The target was NAD kinase (nadK) from Syntrophomonas wolfei subsp. wolfei.

Target sequence: MKIILVNNRFKENTEKKAQEIAGQLSALNVEVIIDNGLDEPYAGTVDFIMVLGGDGTMLRAARRYGQRAIPVLGVNMGTVGFLSNIEINELAEYLPLILREEYSLEARMMLEVAVFQQQSLLTRVFCLNELLLRSNSPRMLSFALEISGQKLEPYRGDGLIVSTTTGSTAYSLSAGGPIADPQLDAFIVTPVASHIINKRPLVVSPEREISLHLLEEREAIIGIDGQIKMDFGAENRVLIKRAPHPLLMVNLKAKPFFTSIDRSLQRQ

Starting antibody Fv, with its heavy (H:) and light (L:) chains each numbered sequentially: VH: QVQLVESGGGVVQPGRSLRLSCTASGFTFSNHGVHWVRQAPGKGLEWVAAISYEGSNKYYAESVKGRFTISRDNSKNILFLQMDSLRLEDTAVYYCAKDHLWFGRSSYGMDVWGQGTLVTFSS VL: DIQMTQSPSSVSASVGDRVTITCRASQGISSWLAWYQQKPGKAPKLLIYAARSLQSGVPSRFSGSGSGSDFTLTISSLQPEDFATYYCQQANSYPLTFGGGTKVEHK

The two are predicted to dock like this:
Amino acid sequence: MKIILVNNRFKENTEKKAQEIAGQLSALNVEVIIDNGLDEPYAGTVDFIMVLGGDGTMLRAARRYGQRAIPVLGVNMGTVGFLSNIEINELAEYLPLILREEYSLEARMMLEVAVFQQQSLLTRVFCLNELLLRSNSPRMLSFALEISGQKLEPYRGDGLIVSTTTGSTAYSLSAGGPIADPQLDAFIVTPVASHIINKRPLVVSPEREISLHLLEEREAIIGIDGQIKMDFGAENRVLIKRAPHPLLMVNLKAKPFFTSIDRSLQRQ
Amino acid sequence: QVQLVESGGGVVQPGRSLRLSCTASGFTFSNHGVHWVRQAPGKGLEWVAAISYEGSNKYYAESVKGRFTISRDNSKNILFLQMDSLRLEDTAVYYCAKDHLWFGRSSYGMDVWGQGTLVTFSS
Amino acid sequence: DIQMTQSPSSVSASVGDRVTITCRASQGISSWLAWYQQKPGKAPKLLIYAARSLQSGVPSRFSGSGSGSDFTLTISSLQPEDFATYYCQQANSYPLTFGGGTKVEHK
Repeated sequence: MKIILVNNRFKENTEKKAQEIAGQLSALNVEVIIDNGLDEPYAGTVDFIMVLGGDGTMLRAARRYGQRAIPVLGVNMGTVGFLSNIEINELAEYLPLILREEYSLEARMMLEVAVFQQQSLLTRVFCLNELLLRSNSPRMLSFALEISGQKLEPYRGDGLIVSTTTGSTAYSLSAGGPIADPQLDAFIVTPVASHIINKRPLVVSPEREISLHLLEEREAIIGIDGQIKMDFGAENRVLIKRAPHPLLMVNLKAKPFFTSIDRSLQRQ
Repeated sequence: QVQLVESGGGVVQPGRSLRLSCTASGFTFSNHGVHWVRQAPGKGLEWVAAISYEGSNKYYAESVKGRFTISRDNSKNILFLQMDSLRLEDTAVYYCAKDHLWFGRSSYGMDVWGQGTLVTFSS
Repeated sequence: DIQMTQSPSSVSASVGDRVTITCRASQGISSWLAWYQQKPGKAPKLLIYAARSLQSGVPSRFSGSGSGSDFTLTISSLQPEDFATYYCQQANSYPLTFGGGTKVEHK
């Protein structure tokens, strides 16, 4: 059995704990690959991914490995979030179930984001929470949104968020979007400081293709999961679709989404 | 320089067929939707047909639906209009025009136009 | 089909005048309206798209306004090269449709 252990190298306790867990797994004849974010993603075959940390570490793991259909377990290291399943002090209790593959999987929709410069594909990335289009100056943006070739009235404001249902509790929520059940597949399109009266958040079928482009020359940024930034200008276009594969989140311990919402949001 | 040049106009008899061509240069043709627009002598502009940048979506005015066929060859940068069952009311200068924004499947305005090609009828 | 009603059909004006041309859609078209200028014997030239976005190379004396069903093209101070026919065109949905045109003529 081969496992990737994902941690955040900038937290000293997380790195020490990752080495301890790797040692315990090696003692059980489990091959461990540590991914602390410094190197390229491990390309070899693996059976399981264990994420040590909070939602931010899970977002990085999802972007690196989410399209590979590998079970991913979130292990909380002290800060309660939406994406962990068990606590670090419970790992020893659940480890036999992990090794016997006695757990359930919850599918979480991801975005596929393709960014173009003129005709050429500049990059393709996958994300778990959201794409943010935002002004990179004091001036507002004027931009077009198409949904499967259907154009909406031009947007004017600070930007736009296109999120998954998992991302509904992240930046989309702060911008006025709804909380969505993460078991649903949908896009949530949330304006940021719109100057167009009656621009409301939209909930859109995951079968749609969403595109964004600027109507005027402005300096803008595309943000991915709040962790990747790309310059975006009038020479660019972004296309957004449902990713080919969902993130497969491991469920070892019941964590009811709806009864935990207030507790999780209050700790933010 | 960005350019569109129509050809294939001429004098025809009613009920016959004619094929118009439009050759594009100076821009990436395959990034843009393209249109045919006509103007009868002394009259206003009438939109005729459009085709998406990759060629998968085609649209027609009701007056030409079933008689005209729009197509494109992105490898040769050519737009076509096949006009069948021509009628006297099809008399016009026919313009080709490129849509303003790239990769769109809808229209944002037509920013570059050809000089036009005249289609008329013999009695 | 969306009908585009353009008024007036003609305007007599002098150099320096402010000229206003209106365009009404038979149903809502959001802000998806374009304005074109055409001189005799020439192809149309795009002036404005998305109701108010000025095409590259078009002088700032041209401006567009409106949304929904009612739109306006304004020439703030008419120049000699602005005597032409002007067309609006909805780009909201296929089939695309033009207004009937407004001829701006020398008084």

Nothing here was measured, and every structure and every effect on binding came from a computational prediction.

## Design 1: L:Ser30 and L:Trp32

With L:Ser30 changed to Leu and L:Trp32 to Arg, predicted binding appeared just as poor as at the start. These changes added a hydrophobic side chain to CDR-L1 and traded an aromatic ring for a positive charge. Neither antibody could be placed on the target with confidence, so there were no reliable contacts to compare. The starting Fv remained the parent sequence.

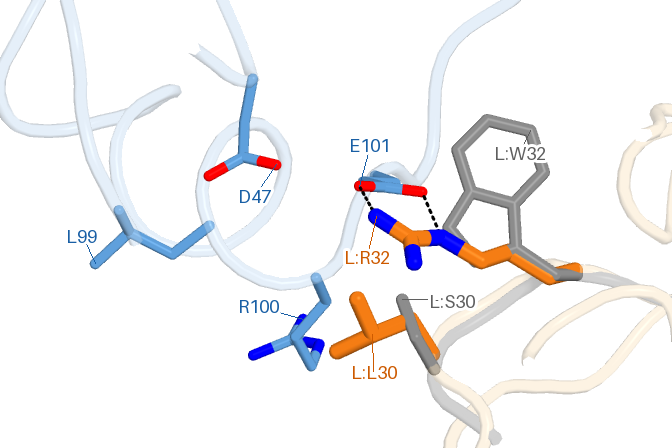
L:Ser30 to Leu and L:Trp32 to Arg are shown with the old binder laid onto the new pose, with old side chains in gray, new ones in orange, and target Asp47, Leu99, Arg100 and Glu101 in blue. Only one of the repeated predictions is pictured each time, with dashes for its possible hydrogen bonds; the text follows the consensus of the predictions, so the two can differ.

## Design 2: H:His32 and H:Ser107

The variant carrying H:His32 to Tyr and H:Ser107 to Asn was expected to bind as poorly as the parent sequence. A larger ring in CDR-H1 and an amide in CDR-H3 still left the antibody without a convincing binding mode, and neither change was kept.

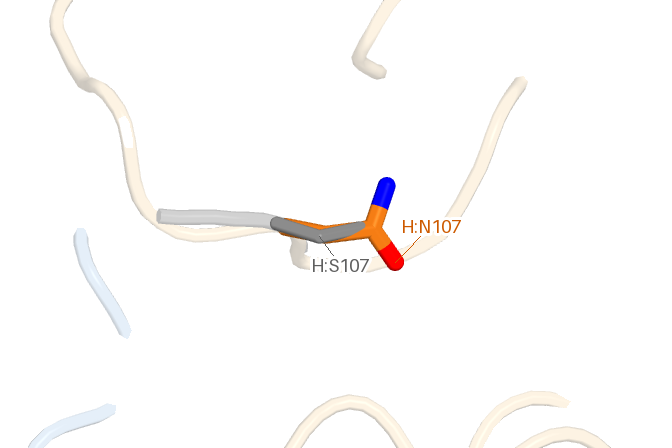
H:Ser107 to Asn is shown with the old binder laid onto the new pose and no target residue near enough to draw.

## Design 3: H:His32 and H:His100

H:His32 to Phe and H:His100 to Gln were evaluated together for their effect on binding, and the computed call was neutral. One histidine became a nonpolar ring in CDR-H1 and the other a flexible amide in CDR-H3. The placement stayed uncertain, and the parent sequence was retained.

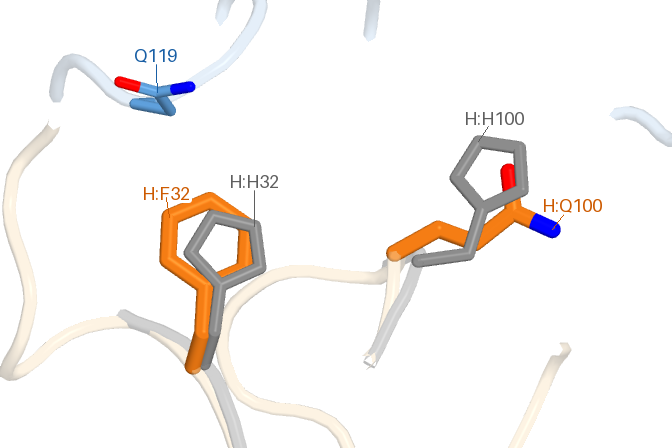
H:His32 to Phe and H:His100 to Gln are shown with target Gln119, the old binder superimposed on the new pose.

## Design 4: H:His32 and H:Leu101

In the prediction, H:His32 to Tyr plus H:Leu101 to Phe rendered the antibody stickier toward the target. The pose was still too uncertain for contacts to explain why. H:Tyr32 had brought no gain in design 2, which hinted that the larger hydrophobic group in CDR-H3 mattered, alone or together with the tyrosine. Both changes entered the parent sequence.

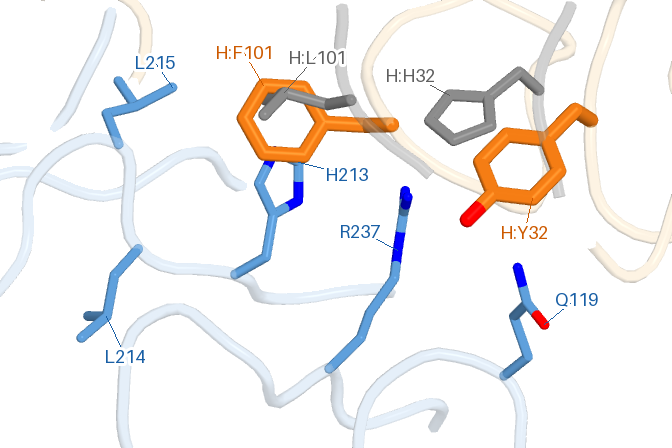
H:His32 to Tyr and H:Leu101 to Phe are shown with target Gln119, His213, Leu214, Leu215 and Arg237.

## Design 5: H:Thr28 and H:Phe101

When binding was assessed for H:Thr28 to Lys with H:Phe101 to Leu, the variant was predicted to bind less strongly than the parent sequence. It added a positive charge to CDR-H1 and restored the original leucine in CDR-H3. With no trustworthy pose on either side, the loss could not be traced to a contact. Both changes were dropped.

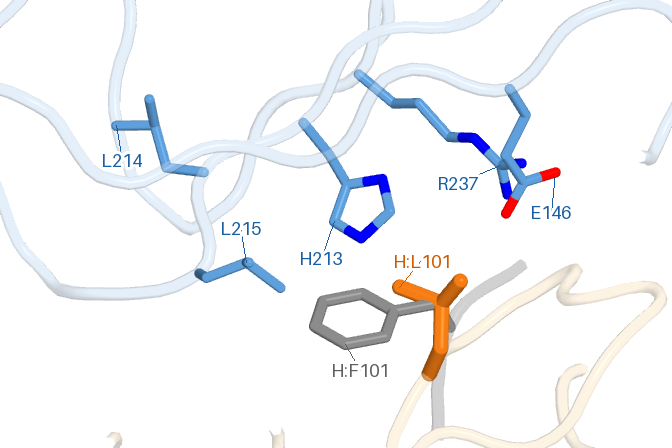
H:Phe101 to Leu is shown with target Glu146, His213, Leu214, Leu215 and Arg237.

## Design 6: H:Phe101 and H:Arg105

In the presence of H:Phe101 to Leu and H:Arg105 to Trp, modelled binding appeared diminished. CDR-H3 lost a ring at one position and swapped a charge for a bulky indole at another, and the binding mode remained unresolved. The return to leucine was shared with design 5, making it a plausible but unproven cause. The parent sequence stayed as it was.

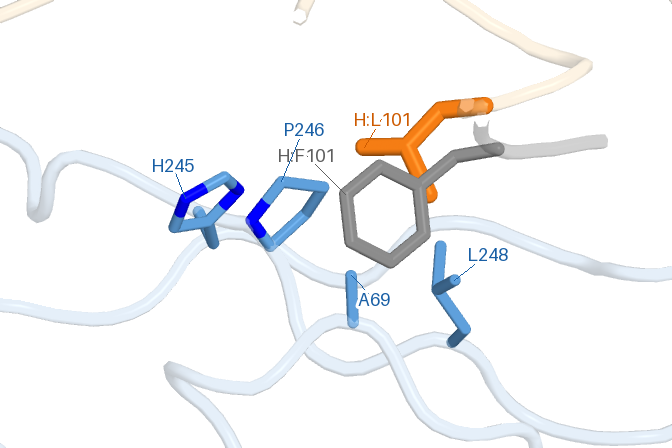
H:Phe101 to Leu is shown with target Ala69, His245, Pro246 and Leu248, the old binder overlaid on the new pose.

## Design 7: H:Lys58, H:Phe101 and H:Gly104

The variant combining H:Lys58 to Glu, H:Phe101 to Ile and H:Gly104 to Ser was expected to bind far more tightly than the parent sequence. The antibody now settled into an interpretable pose on a patch of target strands and loops. H:Ile101 rested against target His213, and H:Ser104 hydrogen-bonded to target Glu146. H:Glu58, in CDR-H2, made no consistent contact with the target.

Serine offered the carboxylate a hydroxyl that glycine lacked, and both serine and the β-branched isoleucine may have limited the flexibility of CDR-H3. The changes arrived together, so none could take sole credit. All three were carried forward.

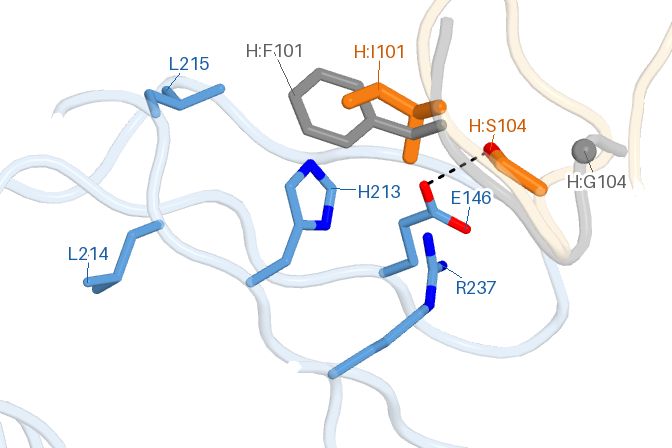
H:Phe101 to Ile and H:Gly104 to Ser are shown with target Glu146, His213, Leu214, Leu215 and Arg237.

## Design 8: H:Glu58, H:Ile101 and L:Tyr94

H:Glu58 to Lys, H:Ile101 to Leu and L:Tyr94 to Phe were evaluated as a set, and the predicted effect on binding was strongly unfavorable. Neither H:58 nor L:94 engaged the target steadily before or after, and leucine still lay against target His213.

The losses appeared elsewhere, as H:Trp102 stopped packing against target Gln119 and L:Arg52 against target Arg156. That suggested an indirect effect on how the loops sat, although the contacts did not reveal which change caused it. None was kept.

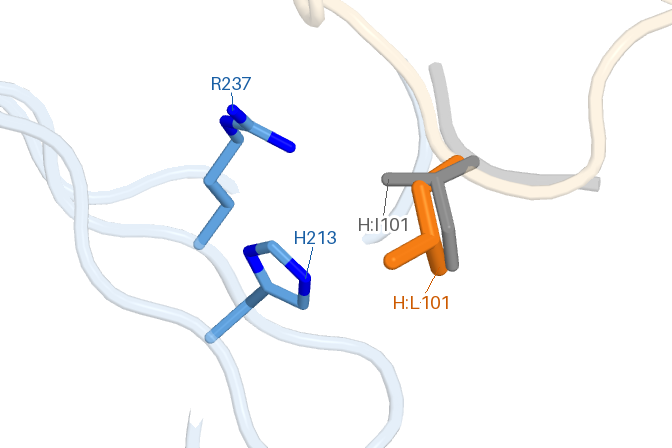
H:Ile101 to Leu is shown with target His213 and Arg237.

## Design 9: H:Trp102

As modelled, H:Trp102 to Tyr left the antibody about as sticky toward the target as before. Tryptophan had leaned on target Gln119 and Arg237, with its own backbone hydrogen-bonded to Arg237. Tyrosine preserved these interactions, reached target Phe116 and Gln118, and hydrogen-bonded to the target backbone at Gln118, Glu235 and Arg237. H:Thr28 also gained hydrogen bonding to target Gln119, and H:Ile101 met target Arg237.

However, L:Arg52 lost its salt bridge to target Glu216 and its packing with target Arg156. Gains on the heavy chain may thus have been offset on the light chain. The parent sequence kept tryptophan.

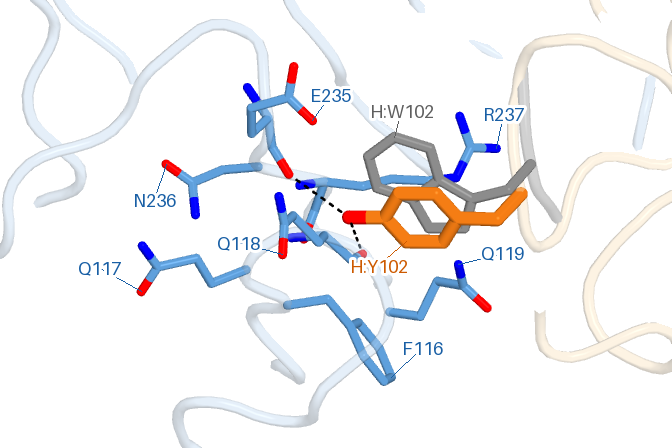
H:Trp102 to Tyr is shown with target Phe116 through Gln119 and Glu235 through Arg237.

## Design 10: H:Glu58 and H:Ile101

Binding was computed for H:Glu58 to Lys with H:Ile101 to Leu, and the variant came out as probably weaker than the parent sequence. H:58 again had no stable partner on the target. Leucine touched target Arg237 as well as His213, but the pose shifted. Packing was lost between H:Trp102 and target Arg237, L:Trp32 and target Leu215, and L:Arg52 and target Arg156.

Leucine and isoleucine differ in branching rather than size, so shape at H:101 may have influenced how the whole Fv was seated. Both changes were discarded.

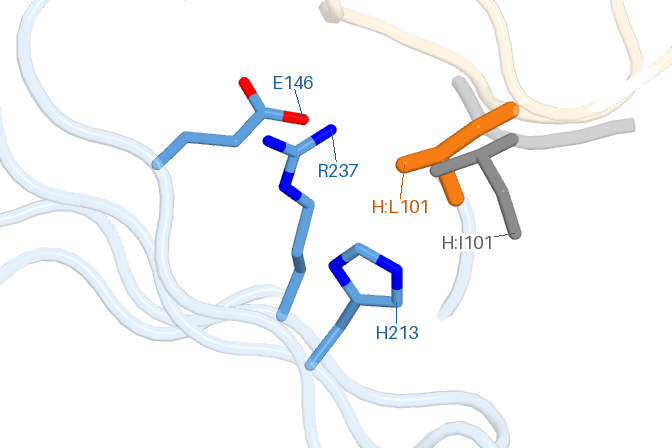
H:Ile101 to Leu is shown with target Glu146, His213 and Arg237.

## Design 11: H:Tyr32, H:Glu58 and H:Trp102

With H:Tyr32 to Phe, H:Glu58 to Lys and H:Trp102 to Tyr in place, predicted binding appeared essentially unaffected. Lacking the hydroxyl, H:Phe32 packed against target Gln119 instead of hydrogen-bonding to it. H:Tyr102 made much the same contacts as in design 9, while H:Ile101 reached target Arg237 and H:Phe103 reached target Leu239. The light chain again gave ground, with L:Trp32 leaving target Leu215 and L:Arg52 losing its packing with target Arg156 and its salt bridge to Glu216.

H:Lys58 still made no lasting contact, and its being tolerated here pointed to leucine as the likelier problem in design 10. The parent sequence was unchanged.

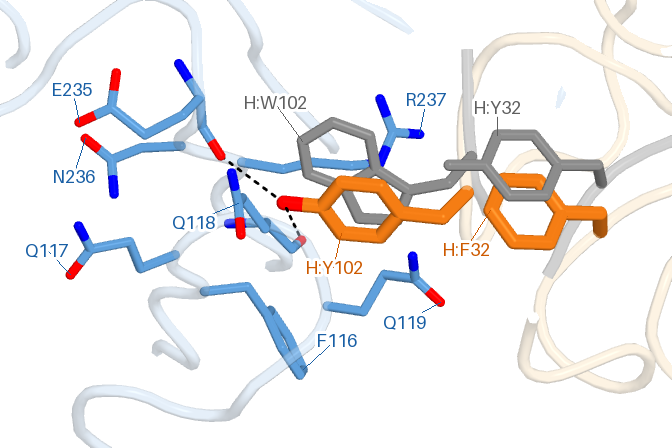
H:Tyr32 to Phe and H:Trp102 to Tyr are shown with target Phe116 through Gln119 and Glu235 through Arg237.

## Design 12: H:Tyr32 and L:Ser30

The variant with H:Tyr32 to Phe and L:Ser30 to Arg was expected to bind slightly more tightly than the parent sequence. H:Phe32 again exchanged hydrogen bonding for packing at target Gln119. L:Arg30 kept serine's contact with target Glu153 and added a hydrogen bond to the backbone of target Lys151. Next door, L:Ser31 gained hydrogen bonds to target Glu153, and L:Trp32 traded target Leu215 for Leu152. L:Arg52 no longer packed against target Arg156.

Arginine's reach may have helped seat CDR-L1 along this target loop, though it was never tested alone. Both changes joined the parent sequence.

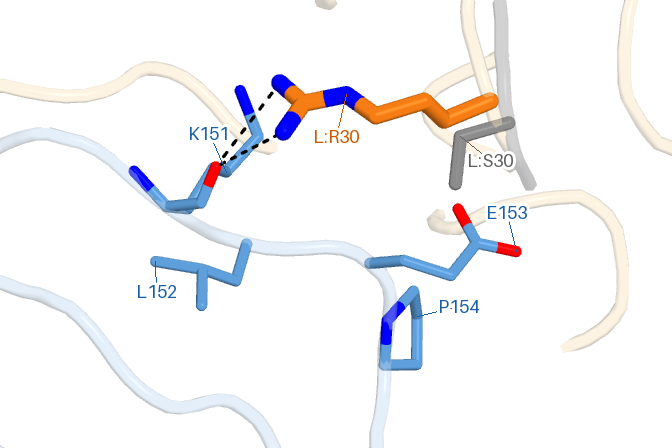
L:Ser30 to Arg is shown with target Lys151, Leu152, Glu153 and Pro154.

## Design 13: H:Val34

H:Val34 to Met was evaluated on its own, and the computed call on binding was about neutral. Neither side chain made sustained contact with the target, as suited a position that usually points into the antibody domain. Elsewhere, H:Trp102 picked up target Asn236, L:Trp32 lost its packing with target Leu152, and L:Arg30 came near the like charge of target Lys151. Valine was retained.

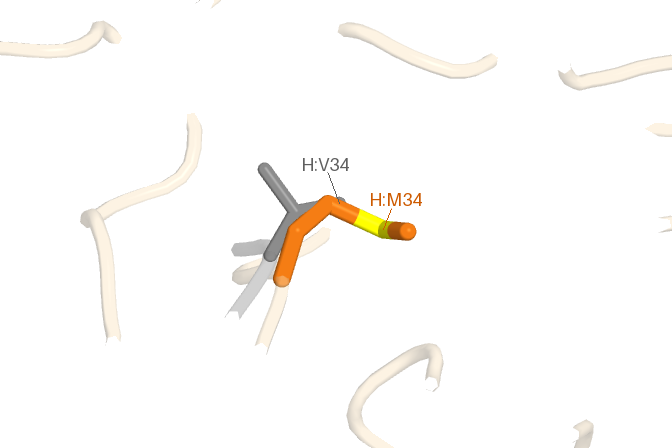
H:Val34 to Met is shown with no target residue near enough to draw.

## Design 14: H:Tyr108 and L:Ser31

H:Tyr108 to His together with L:Ser31 to Ile rendered the antibody far less sticky toward the target in the prediction. H:Tyr108 had nestled against target Ala144, Glu146, Lys151 and His213 and hydrogen-bonded to Glu146. L:Ser31 had touched target Pro154 and bonded to target Glu153 through both backbone and side chain. After the changes, no dependable pose remained.

Histidine may have been too short to replace tyrosine, and isoleucine put nonpolar bulk where a hydroxyl had met a carboxylate. Either or both could have caused the loss, and neither was kept.

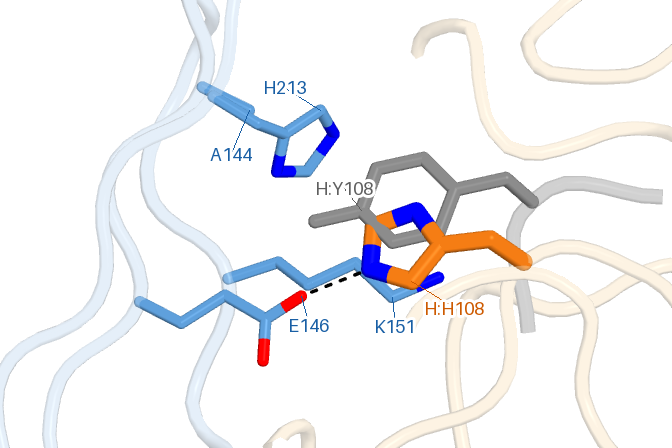
H:Tyr108 to His is shown with target Ala144, Glu146, Lys151 and His213.

## What the predictions favored

The best overall was design 12, with far better predicted binding than the start and a moderately confident interface. Its net changes were H:His32 to Phe, H:Lys58 to Glu, H:Leu101 to Ile, H:Gly104 to Ser and L:Ser30 to Arg.

Final sequence: VH: QVQLVESGGGVVQPGRSLRLSCTASGFTFSNFGVHWVRQAPGKGLEWVAAISYEGSNEYYAESVKGRFTISRDNSKNILFLQMDSLRLEDTAVYYCAKDHIWFSRSSYGMDVWGQGTLVTFSS VL: DIQMTQSPSSVSASVGDRVTITCRASQGIRSWLAWYQQKPGKAPKLLIYAARSLQSGVPSRFSGSGSGSDFTLTISSLQPEDFATYYCQQANSYPLTFGGGTKVEHK

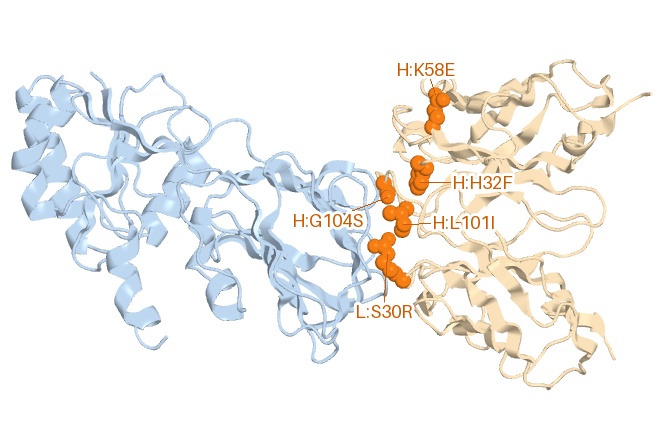
The whole final complex is shown with the target in pale blue, the binder in pale orange, and side chains that differ from the start as orange spheres.

CDR-H3 carried much of the modelled interface. The predictions favored a β-branched hydrophobic residue at H:101 against target His213, and hydroxyls from H:Ser104 and H:Tyr108 directed at target Glu146. Aromatics at H:102 and H:103 covered the patch around target Phe116, Gln118 and Arg237, with Trp and Tyr about equal at H:102. Either Phe or Tyr at H:32 suited target Gln119.

On the light chain, the favored arrangement followed the target loop from Lys151 to Pro154, with a long hydrogen-bond donor at L:30, a small hydroxyl side chain at L:31 and tryptophan at L:32. L:Arg52 supplied a positive charge for target Glu216.

The predictions argued against leucine at H:101 and against pairing histidine at H:108 with isoleucine at L:31. Phenylalanine at L:94 was also suspect, though all these warnings came from combined changes. Extra heavy-chain contacts brought no predicted gain when light-chain contacts were lost in exchange.